# Design review of an antibody Fv against ribosomal protein uS19c

The target was the eukaryotic small ribosomal subunit protein uS19c: MARSLWKGPFIAHGIIKKTIFENYTQKNLVIKSYSRRSVILPQWVGFLFEVYNGRKFVSFVITEHMVHHKLGEFASTRKSALYVKT

The starting Fv, numbered sequentially along each chain, was: VH: EVQLVESGGALVQPGRSLRLSCAASGFDFSLYEMHWVRQAPGKGLEWVSGIDGDDGSTGYADSVKGRFTISRDNAKNSLYLQVNSLRAEDTALYYCVKNQYVIILPDLKIVIDSYWGQGTLVTVSS VL: DIVMTQFPLSLPVTPGEPASISCRSSQSLQILEGLDSLDWYLQKPGQSPQLLIYLASNRYSGVPDRFSGSGSGTDFTLKISRVEAEDVGVYYCMQSIPPITFGQGTRLEIK

Structure prediction before any mutation:
Amino acid sequence: MARSLWKGPFIAHGIIKKTIFENYTQKNLVIKSYSRRSVILPQWVGFLFEVYNGRKFVSFVITEHMVHHKLGEFASTRKSALYVKT
Amino acid sequence: EVQLVESGGALVQPGRSLRLSCAASGFDFSLYEMHWVRQAPGKGLEWVSGIDGDDGSTGYADSVKGRFTISRDNAKNSLYLQVNSLRAEDTALYYCVKNQYVIILPDLKIVIDSYWGQGTLVTVSS
Amino acid sequence: DIVMTQFPLSLPVTPGEPASISCRSSQSLQILEGLDSLDWYLQKPGQSPQLLIYLASNRYSGVPDRFSGSGSGTDFTLKISRVEAEDVGVYYCMQSIPPITFGQGTRLEIK
Repeated sequence: MARSLWKGPFIAHGIIKKTIFENYTQKNLVIKSYSRRSVILPQWVGFLFEVYNGRKFVSFVITEHMVHHKLGEFASTRKSALYVKT
Repeated sequence: EVQLVESGGALVQPGRSLRLSCAASGFDFSLYEMHWVRQAPGKGLEWVSGIDGDDGSTGYADSVKGRFTISRDNAKNSLYLQVNSLRAEDTALYYCVKNQYVIILPDLKIVIDSYWGQGTLVTVSS
Repeated sequence: DIVMTQFPLSLPVTPGEPASISCRSSQSLQILEGLDSLDWYLQKPGQSPQLLIYLASNRYSGVPDRFSGSGSGTDFTLKISRVEAEDVGVYYCMQSIPPITFGQGTRLEIK
């Protein structure tokens, strides 16, 4: 059974995000994930993600249009027009 | 593999200008914050300037404000530092730096990625 | 700006013996409970600085376990349990609450 990202360890993530935002710009922070199946949450918009695609990490910034899609949708192609558009 | 290679350092007279370059490879350059850090001969490290990868926001140390300009060309994967009105105290080895905190999901472990180039030497003397 | 003060500035050590370097900040570096924005670098002769310890106590990848970091708030310590010849160089503490600042450096030498 897959754990909810917002009910388990993600409570700690929310606290860390709030504290880090007060002391660092979000541009100095990268979020790394090995999980291609994770659903993109609204709270992730604006963060730079590195997502593993089985061979290497692919980097992209989360946009509002990506919310509710899975991370792997944006890590399986070299360069997606989706993350270039606003 | 991340590589950062600086160039453009030279021996120049006070009041002159130089353009320092840093060629970056091994990562998606356009997305990442970049920095210049310098080290005067026999002295410690001093942060000089930073530029983000998103909106191009810049920051400068007080010692260089108004004289130095950081910029980037994402199409060329290159970071620049325009160093104007050079003074003797600007003599230093100038490093290009990629430095990011990383949160690893789902356990929220925090690590850091830190990469430094070999530096380019600027010498300002009459 | 946050001033970073290291001591000692010069540290001669006999190989095989422990070494300890202190770093003090002019303001708290705590960004979260148990998380302080202080990093330790080593600059070996003729090389670029390389990261040893991040966030006060975490060893960077590939760093031997004889290196350890401790401290919180404004007072931090880097320890080397048994100094080896390859540990010679200048050690810097760095804080990354903008603007980034460094300590003056501690020169570790074999006596």

All structures and outcomes here came from computed predictions, not from measurements.

1. Heavy-chain L31K+Y101L weakened predicted binding relative to the starting design, which remained the reference. In CDR-H1, Leu31 had rested against target Leu48 and Ser59. In CDR-H3, Tyr101 had met target Tyr24 while its backbone hydrogen-bonded to that of target Asn28 and Val30. The variant could not be placed reliably on the target. A charge beside a hydrophobic residue and the loss of an aromatic ring were both plausible costs, but the trial did not separate them.

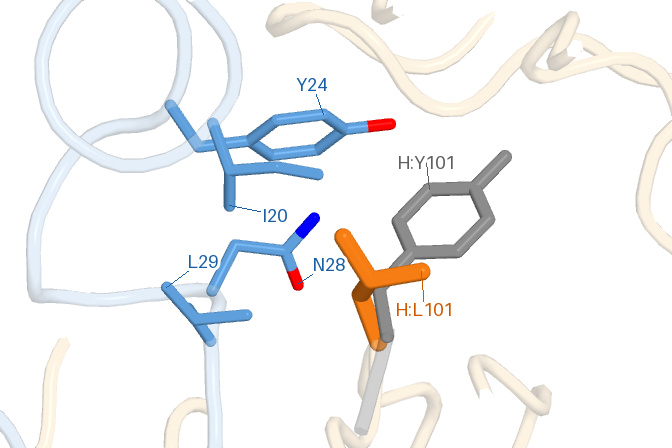
Heavy-chain Y101L, with the old side chain in gray, the new one in orange, and target Ile20, Tyr24, Asn28 and Leu29 in blue. The close-ups each come from a single predicted structure, whose polar contacts are dashed; the description keeps to bonds found in a majority of the models.

2. With light-chain I31L introduced, predicted affinity held about steady, and the edit was not kept. In CDR-L1, Ile31 had touched target Asn23 and Tyr24. Leucine retained only Asn23, which light-chain Ile97 now also reached. The exchange of similar hydrophobic side chains seemed to redistribute packing without improving it.

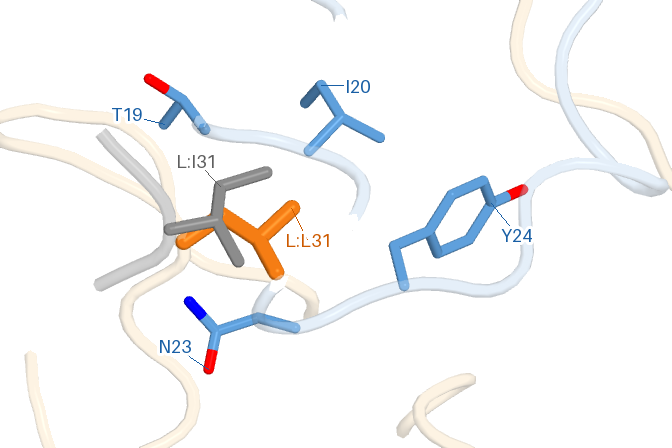
Light-chain I31L with target Thr19, Ile20, Asn23 and Tyr24.

3. Heavy-chain I103L outperformed the reference in the predictions and replaced it. Ile103 of CDR-H3 had lain against target Leu29, whereas leucine reached target Ile20 and Ile31 and preserved the backbone hydrogen bonds to target Val30 and Lys32. The pose shifted, ending the packing of heavy-chain Tyr32 against target Ser59 and of heavy-chain Glu33 against target Asn28. Leucine branches farther from the backbone, which may have suited the hydrophobic surface between the target's helix and strand.

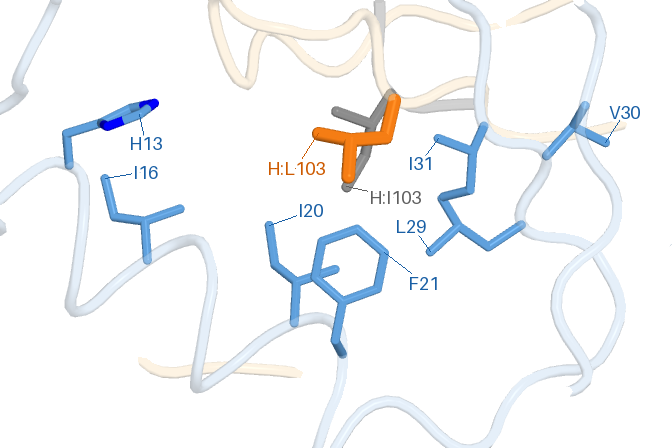
Heavy-chain I103L with target Ile20, Phe21, Leu29, Val30 and Ile31.

4. All told, the heavy-chain I104D+L105W variant was predicted to bind far more weakly and was dropped. Ile104 had only grazed target Lys32, while Leu105 had nestled against target Ile31 and Trp44 and paired its backbone with that of Lys32. No dependable pose emerged, so there was no evidence of a salt bridge from the new aspartate. Tryptophan may have been too bulky, or aspartate may have unsettled the extended backbone of CDR-H3.

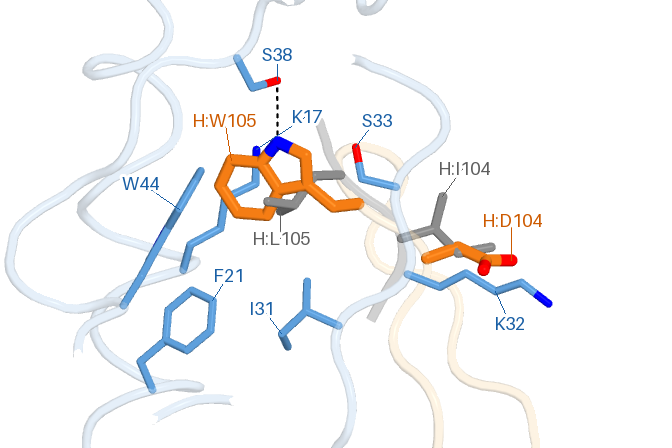
Heavy-chain I104D+L105W with target Phe21, Ile31, Lys32, Ser33 and Trp44.

5. Heavy-chain D28T+Q100I sharply weakened predicted binding, and the reference stood. Asp28 of CDR-H1 had made marginal contact with target Ser59, and Gln100 of CDR-H3 had sat against target Asn28 and Val30. The variant's placement was too uncertain to give new contacts. Replacing the more engaged, flexible glutamine with a branched nonpolar residue was a possible cause, although neither edit was tested alone.

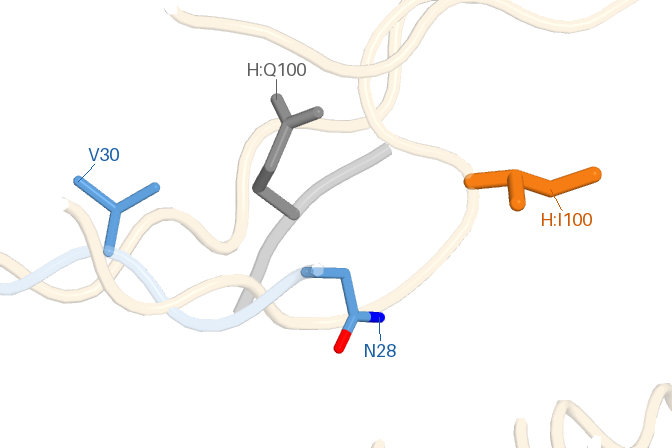
Heavy-chain Q100I with target Asn28 and Val30, the variant laid onto the earlier design's pose.

6. With heavy-chain L105Y introduced, predicted affinity fell, so leucine stayed. Tyrosine kept the contact with target Trp44 and the backbone bond to target Lys32, but traded target Ile31 for Lys17, Phe21 and Ser33. The binder moved, bringing heavy-chain Ile104 against target Lys32. The wider reach did not help, perhaps because a rigid ring with a polar tip fitted less well beside target Ile31.

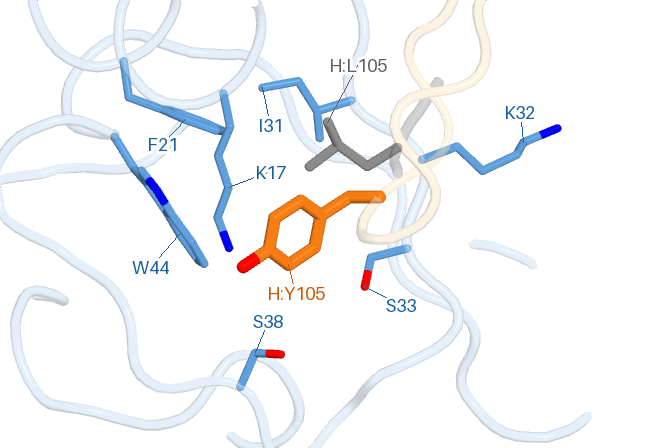
Heavy-chain L105Y with target Lys17, Phe21, Ile31, Ser33 and Trp44.

7. Heavy-chain K109F underperformed the reference by a wide predicted margin and was discarded. Lys109 of CDR-H3 had merely brushed target Trp6, and the variant yielded no trustworthy pose. That faint contact did not explain so large a loss. The lysine may have mattered to the shape of the loop itself.

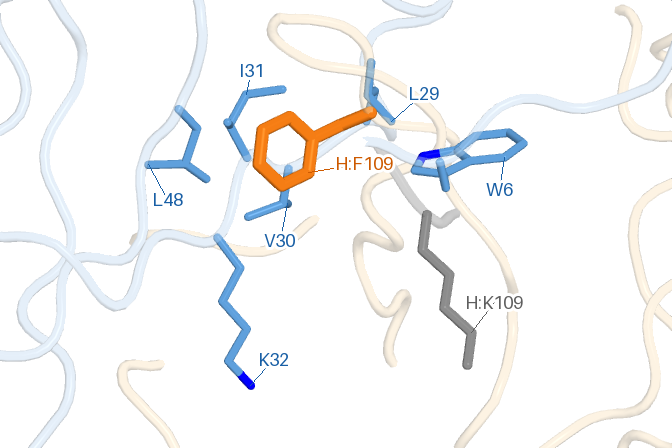
Heavy-chain K109F with target Trp6, Val30, Lys32 and Leu48, the variant laid onto the earlier design's pose.

8. Overall, the heavy-chain Y101F variant was modelled as binding more weakly, leaving the reference unchanged. Tyr101 had held target Asn28 and Val30 through backbone hydrogen bonds. Phenylalanine, which lacks only the hydroxyl, kept these and added packing against target Tyr24 and Leu29. However, the pose shifted and heavy-chain Leu103 lost target Ile20. In this background, the new ring contacts may have come at the expense of better packing nearby.

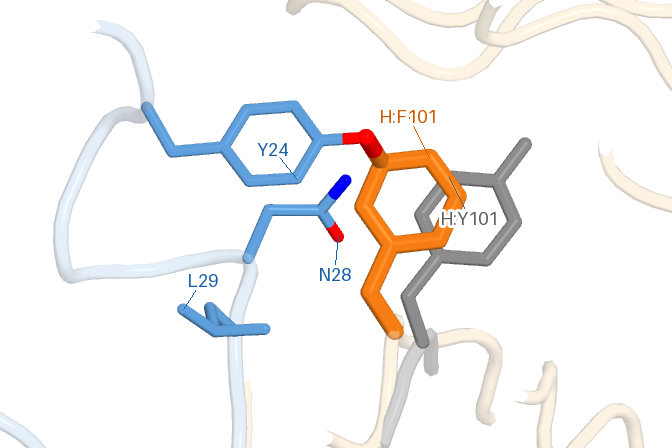
Heavy-chain Y101F with target Tyr24, Asn28 and Leu29.

9. Heavy-chain L105M+D107G greatly weakened predicted binding and was not carried forward. Leu105 had contacted target Ile31 and Trp44, while Asp107 had no consistent partner on the target. The variant's binding mode was unresolved. Methionine adds side-chain flexibility and glycine adds backbone flexibility, so either could have left CDR-H3 less well organized.

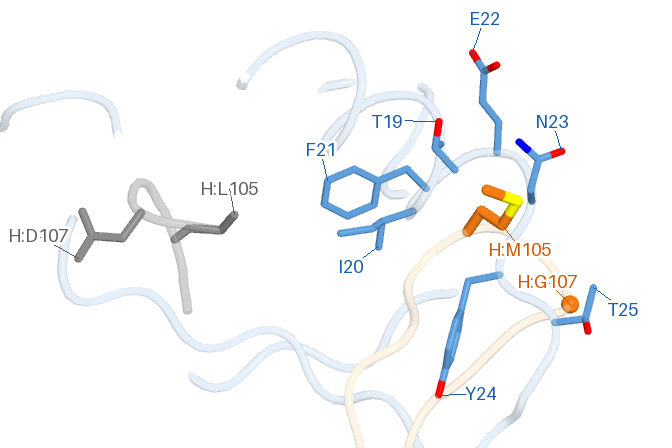
Heavy-chain L105M+D107G with target Thr19 through Thr25, the variant laid onto the earlier design's pose.

10. With heavy-chain Y32W introduced, predicted affinity fell steeply, and tyrosine was retained. In CDR-H1, Tyr32 had combined packing against target Val30 and Leu48 with hydrogen bonds to target Glu50 and Ser59. The tryptophan variant could not be positioned with confidence. Its larger ring and missing hydroxyl probably suited this partly hydrophobic, partly polar site poorly.

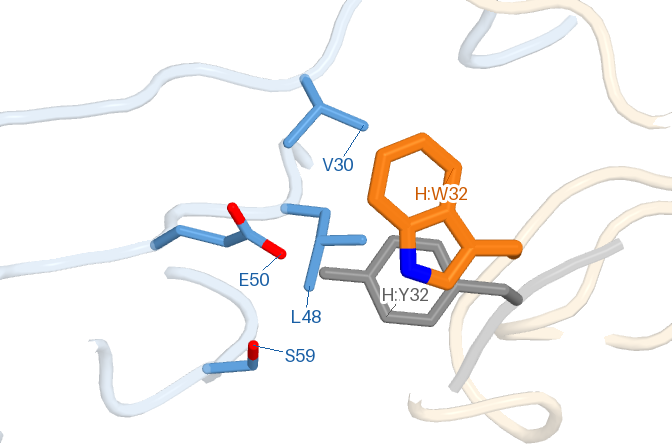
Heavy-chain Y32W with target Val30, Leu48, Glu50 and Ser59.

11. Heavy-chain V102M+L108I fell far short of the reference in the predictions and was set aside. Val102 had leaned on target Lys32, and Leu108 on target His13 and Lys17. No reliable complex was obtained for the variant. Both edits preserved hydrophobicity but changed the branching next to the backbone, which suggested that shape mattered at one or both of these CDR-H3 positions.

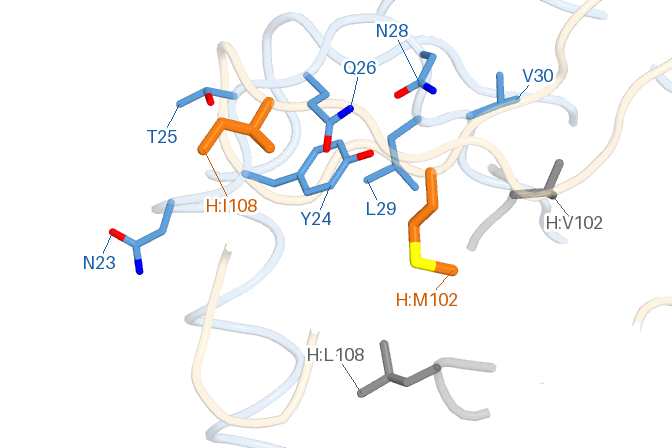
Heavy-chain V102M+L108I with target Asn23, Tyr24, Asn28 and Val30, the variant laid onto the earlier design's pose.

12. On balance, the heavy-chain D54R variant was predicted to bind more strongly, and it became the reference, with I103L retained. Asp54 of CDR-H2 had made no lasting target contact. Arginine hydrogen-bonded to the backbone of target Gly46 and lay against target Val61. Its length and hydrogen-bond donors apparently supplied a foothold that outweighed the loss of the salt bridge between heavy-chain Asp52 and target Lys27, and of the contact between heavy-chain Leu105 and target Trp44.

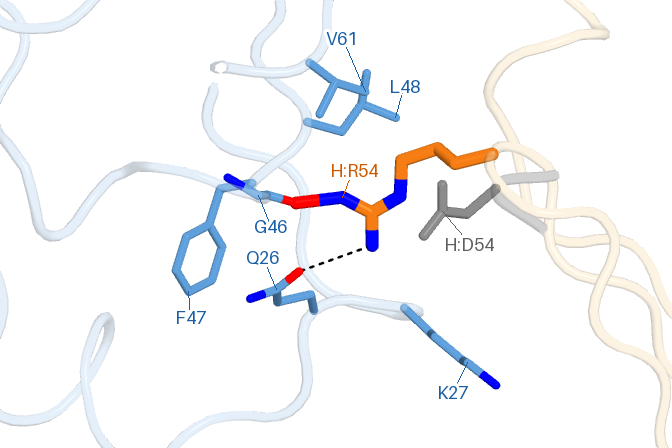
Heavy-chain D54R with target Lys27, Gly46, Phe47, Leu48 and Val61.

13. Heavy-chain Y101F+P106E improved predicted binding, and both edits entered the reference. Phe101 kept tyrosine's backbone bonds to target Asn28 and Val30 and added packing against Asn28. Pro106 had lacked a stable contact, whereas glutamate settled along target Ser33, Tyr34 and Ser35, hydrogen-bonding to Ser33 and to the backbone of Tyr34 and Ser35. Heavy-chain Leu103 and Leu105 both gained target Phe21, and Leu105 recovered target Trp44. Since Y101F alone had done worse in trial 8, glutamate was the likelier source of the gain, though this trial did not isolate it.

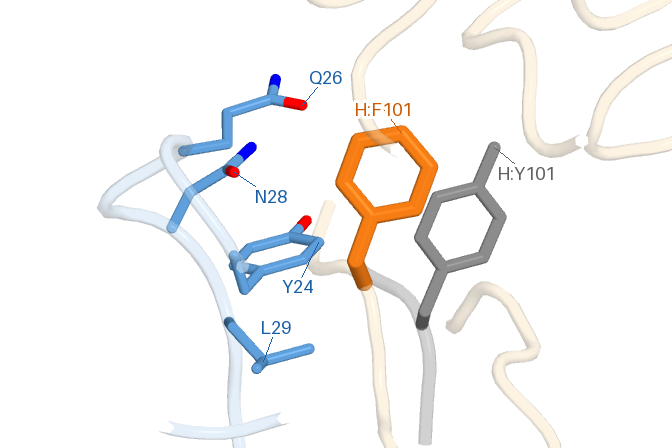
Heavy-chain Y101F with target Tyr24, Gln26, Asn28 and Leu29.

14. With heavy-chain E33L introduced, computed affinity was about level, and the reference was kept. Glu33 of CDR-H1 had scarcely reached target Asn28, while leucine met target Lys27. In the altered pose, heavy-chain Asp52 regained its salt bridge to that lysine, but heavy-chain Phe101 lost its packing against target Asn28, and heavy-chain Leu103 and Leu105 left target Phe21. The gains and losses appeared to cancel.

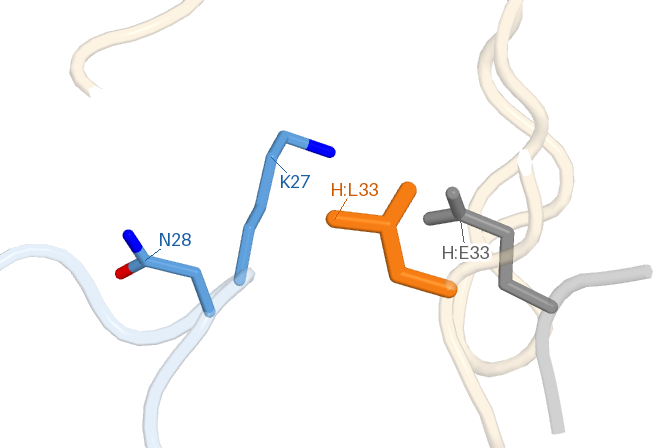
Heavy-chain E33L with target Lys27 and Asn28.

15. Heavy-chain L105N was predicted to underperform the reference and was not adopted. Asparagine preserved the contacts with target Ile31 and Ser33 and the backbone bond to target Lys32, but lost target Phe21 and Trp44. Elsewhere, heavy-chain Asp52 came against target Lys27, and light-chain Ser96 lost its backbone hydrogen bond to target Gln26. A polar amide was probably a poor substitute for leucine beside the target's aromatic rings.

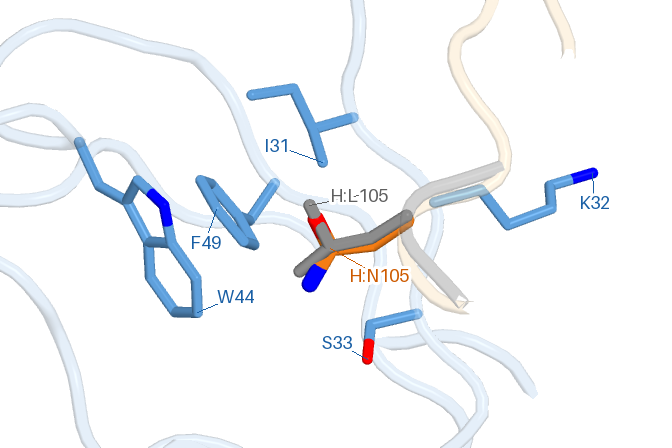
Heavy-chain L105N with target Ile31, Lys32, Ser33, Trp44 and Phe49, the old binder laid onto the new pose.

16. All told, the heavy-chain E106P variant was expected to bind more weakly, so glutamate stayed. Restoring proline removed this position's hydrogen bonds and packing along target Ser33, Tyr34 and Ser35. As the binder shifted, heavy-chain Leu103 and Leu105 lost target Phe21 and Leu105 lost target Ser33, while light-chain Pro98 gained target Tyr24. Because heavy-chain Phe101 remained, this reversal isolated a benefit from Glu106, plausibly because its carboxylate accepted hydrogen bonds that a proline ring could not.

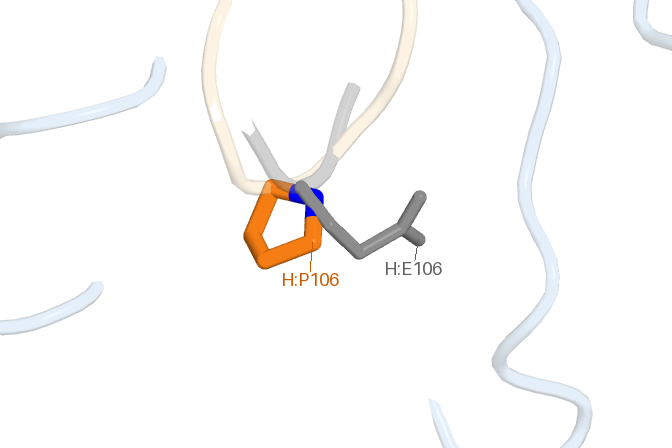
Heavy-chain E106P, the old binder laid onto the new pose, with no target residue near enough to be drawn.

17. Heavy-chain E33L+N99Y had no clear effect on predicted binding, and neither edit was kept. Leu33 replaced glutamate's glancing contact with target Asn28 by packing against target Tyr24 and Asn28. Asn99 of CDR-H3 had no regular target partner, and tyrosine only skimmed that same asparagine. The pose changed, bringing heavy-chain Asp52 against target Lys27 and parting heavy-chain Asp113 from the similarly charged target Glu50. Those changes may have been offset as heavy-chain Leu103 and Leu105 again lost target Phe21.

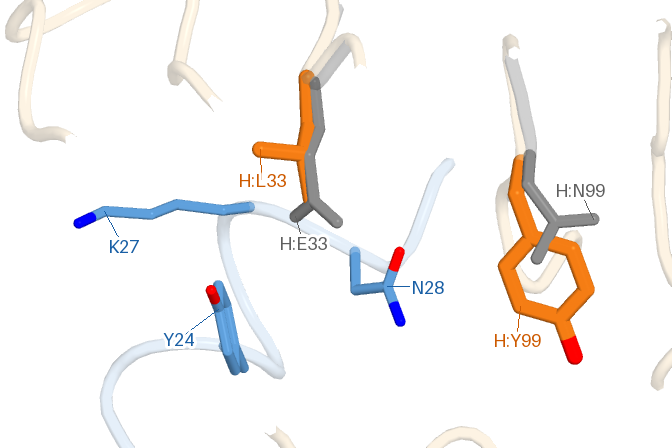
Heavy-chain E33L+N99Y with target Tyr24, Lys27 and Asn28, the old binder laid onto the new pose.

The best design was the reference set in trial 13, carrying heavy-chain D54R+Y101F+I103L+P106E. It was predicted to bind far better than the starting design, with moderate confidence in the modelled interface.

Its sequence was: VH: EVQLVESGGALVQPGRSLRLSCAASGFDFSLYEMHWVRQAPGKGLEWVSGIDGRDGSTGYADSVKGRFTISRDNAKNSLYLQVNSLRAEDTALYYCVKNQFVLILEDLKIVIDSYWGQGTLVTVSS VL: DIVMTQFPLSLPVTPGEPASISCRSSQSLQILEGLDSLDWYLQKPGQSPQLLIYLASNRYSGVPDRFSGSGSGTDFTLKISRVEAEDVGVYYCMQSIPPITFGQGTRLEIK

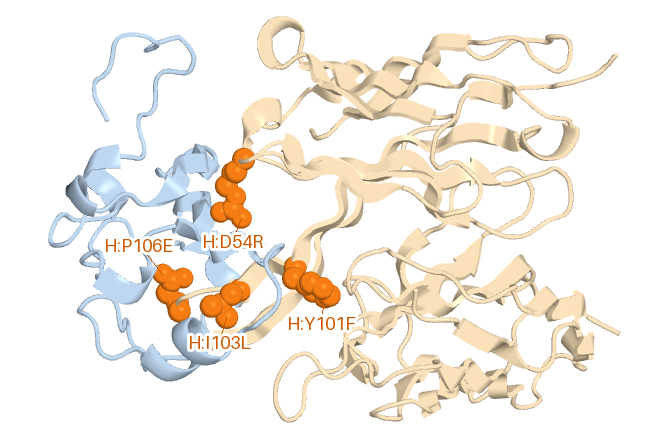
The whole final complex, with the target in pale blue, the binder in pale orange and the side chains changed from the start as orange spheres.

The predictions favored a binder whose CDR-H3 paired with the target's backbone, joining heavy-chain positions 101, 103 and 105 to target Asn28, Val30 and Lys32. Leucine was preferred at heavy-chain 103 and 105, together covering the hydrophobic patch of target Ile20, Phe21, Ile31 and Trp44. Heavy-chain 101 accommodated tyrosine or phenylalanine, with no demonstrated advantage for phenylalanine.

Around that core, the predictions favored side chains that both packed and hydrogen-bonded: heavy-chain Tyr32 at target Val30, Leu48, Glu50 and Ser59, heavy-chain Arg54 at target Gly46 and Val61, and heavy-chain Glu106 along target Ser33 to Ser35. The arginine and glutamate each reached the target's backbone from a previously unengaged position.

The predictions argued against tyrosine or asparagine at heavy-chain 105, tryptophan at heavy-chain 32 and phenylalanine at heavy-chain 109. Paired edits involving heavy-chain Leu31, Gln100, Val102, Ile104, Asp107 or Leu108 also fared poorly, although the individual causes remained unresolved. Leucine at light-chain 31 or heavy-chain 33 was tolerated without predicted gain, and added contacts did not pay off when heavy-chain Leu103 lost its hold on target Ile20 or Phe21.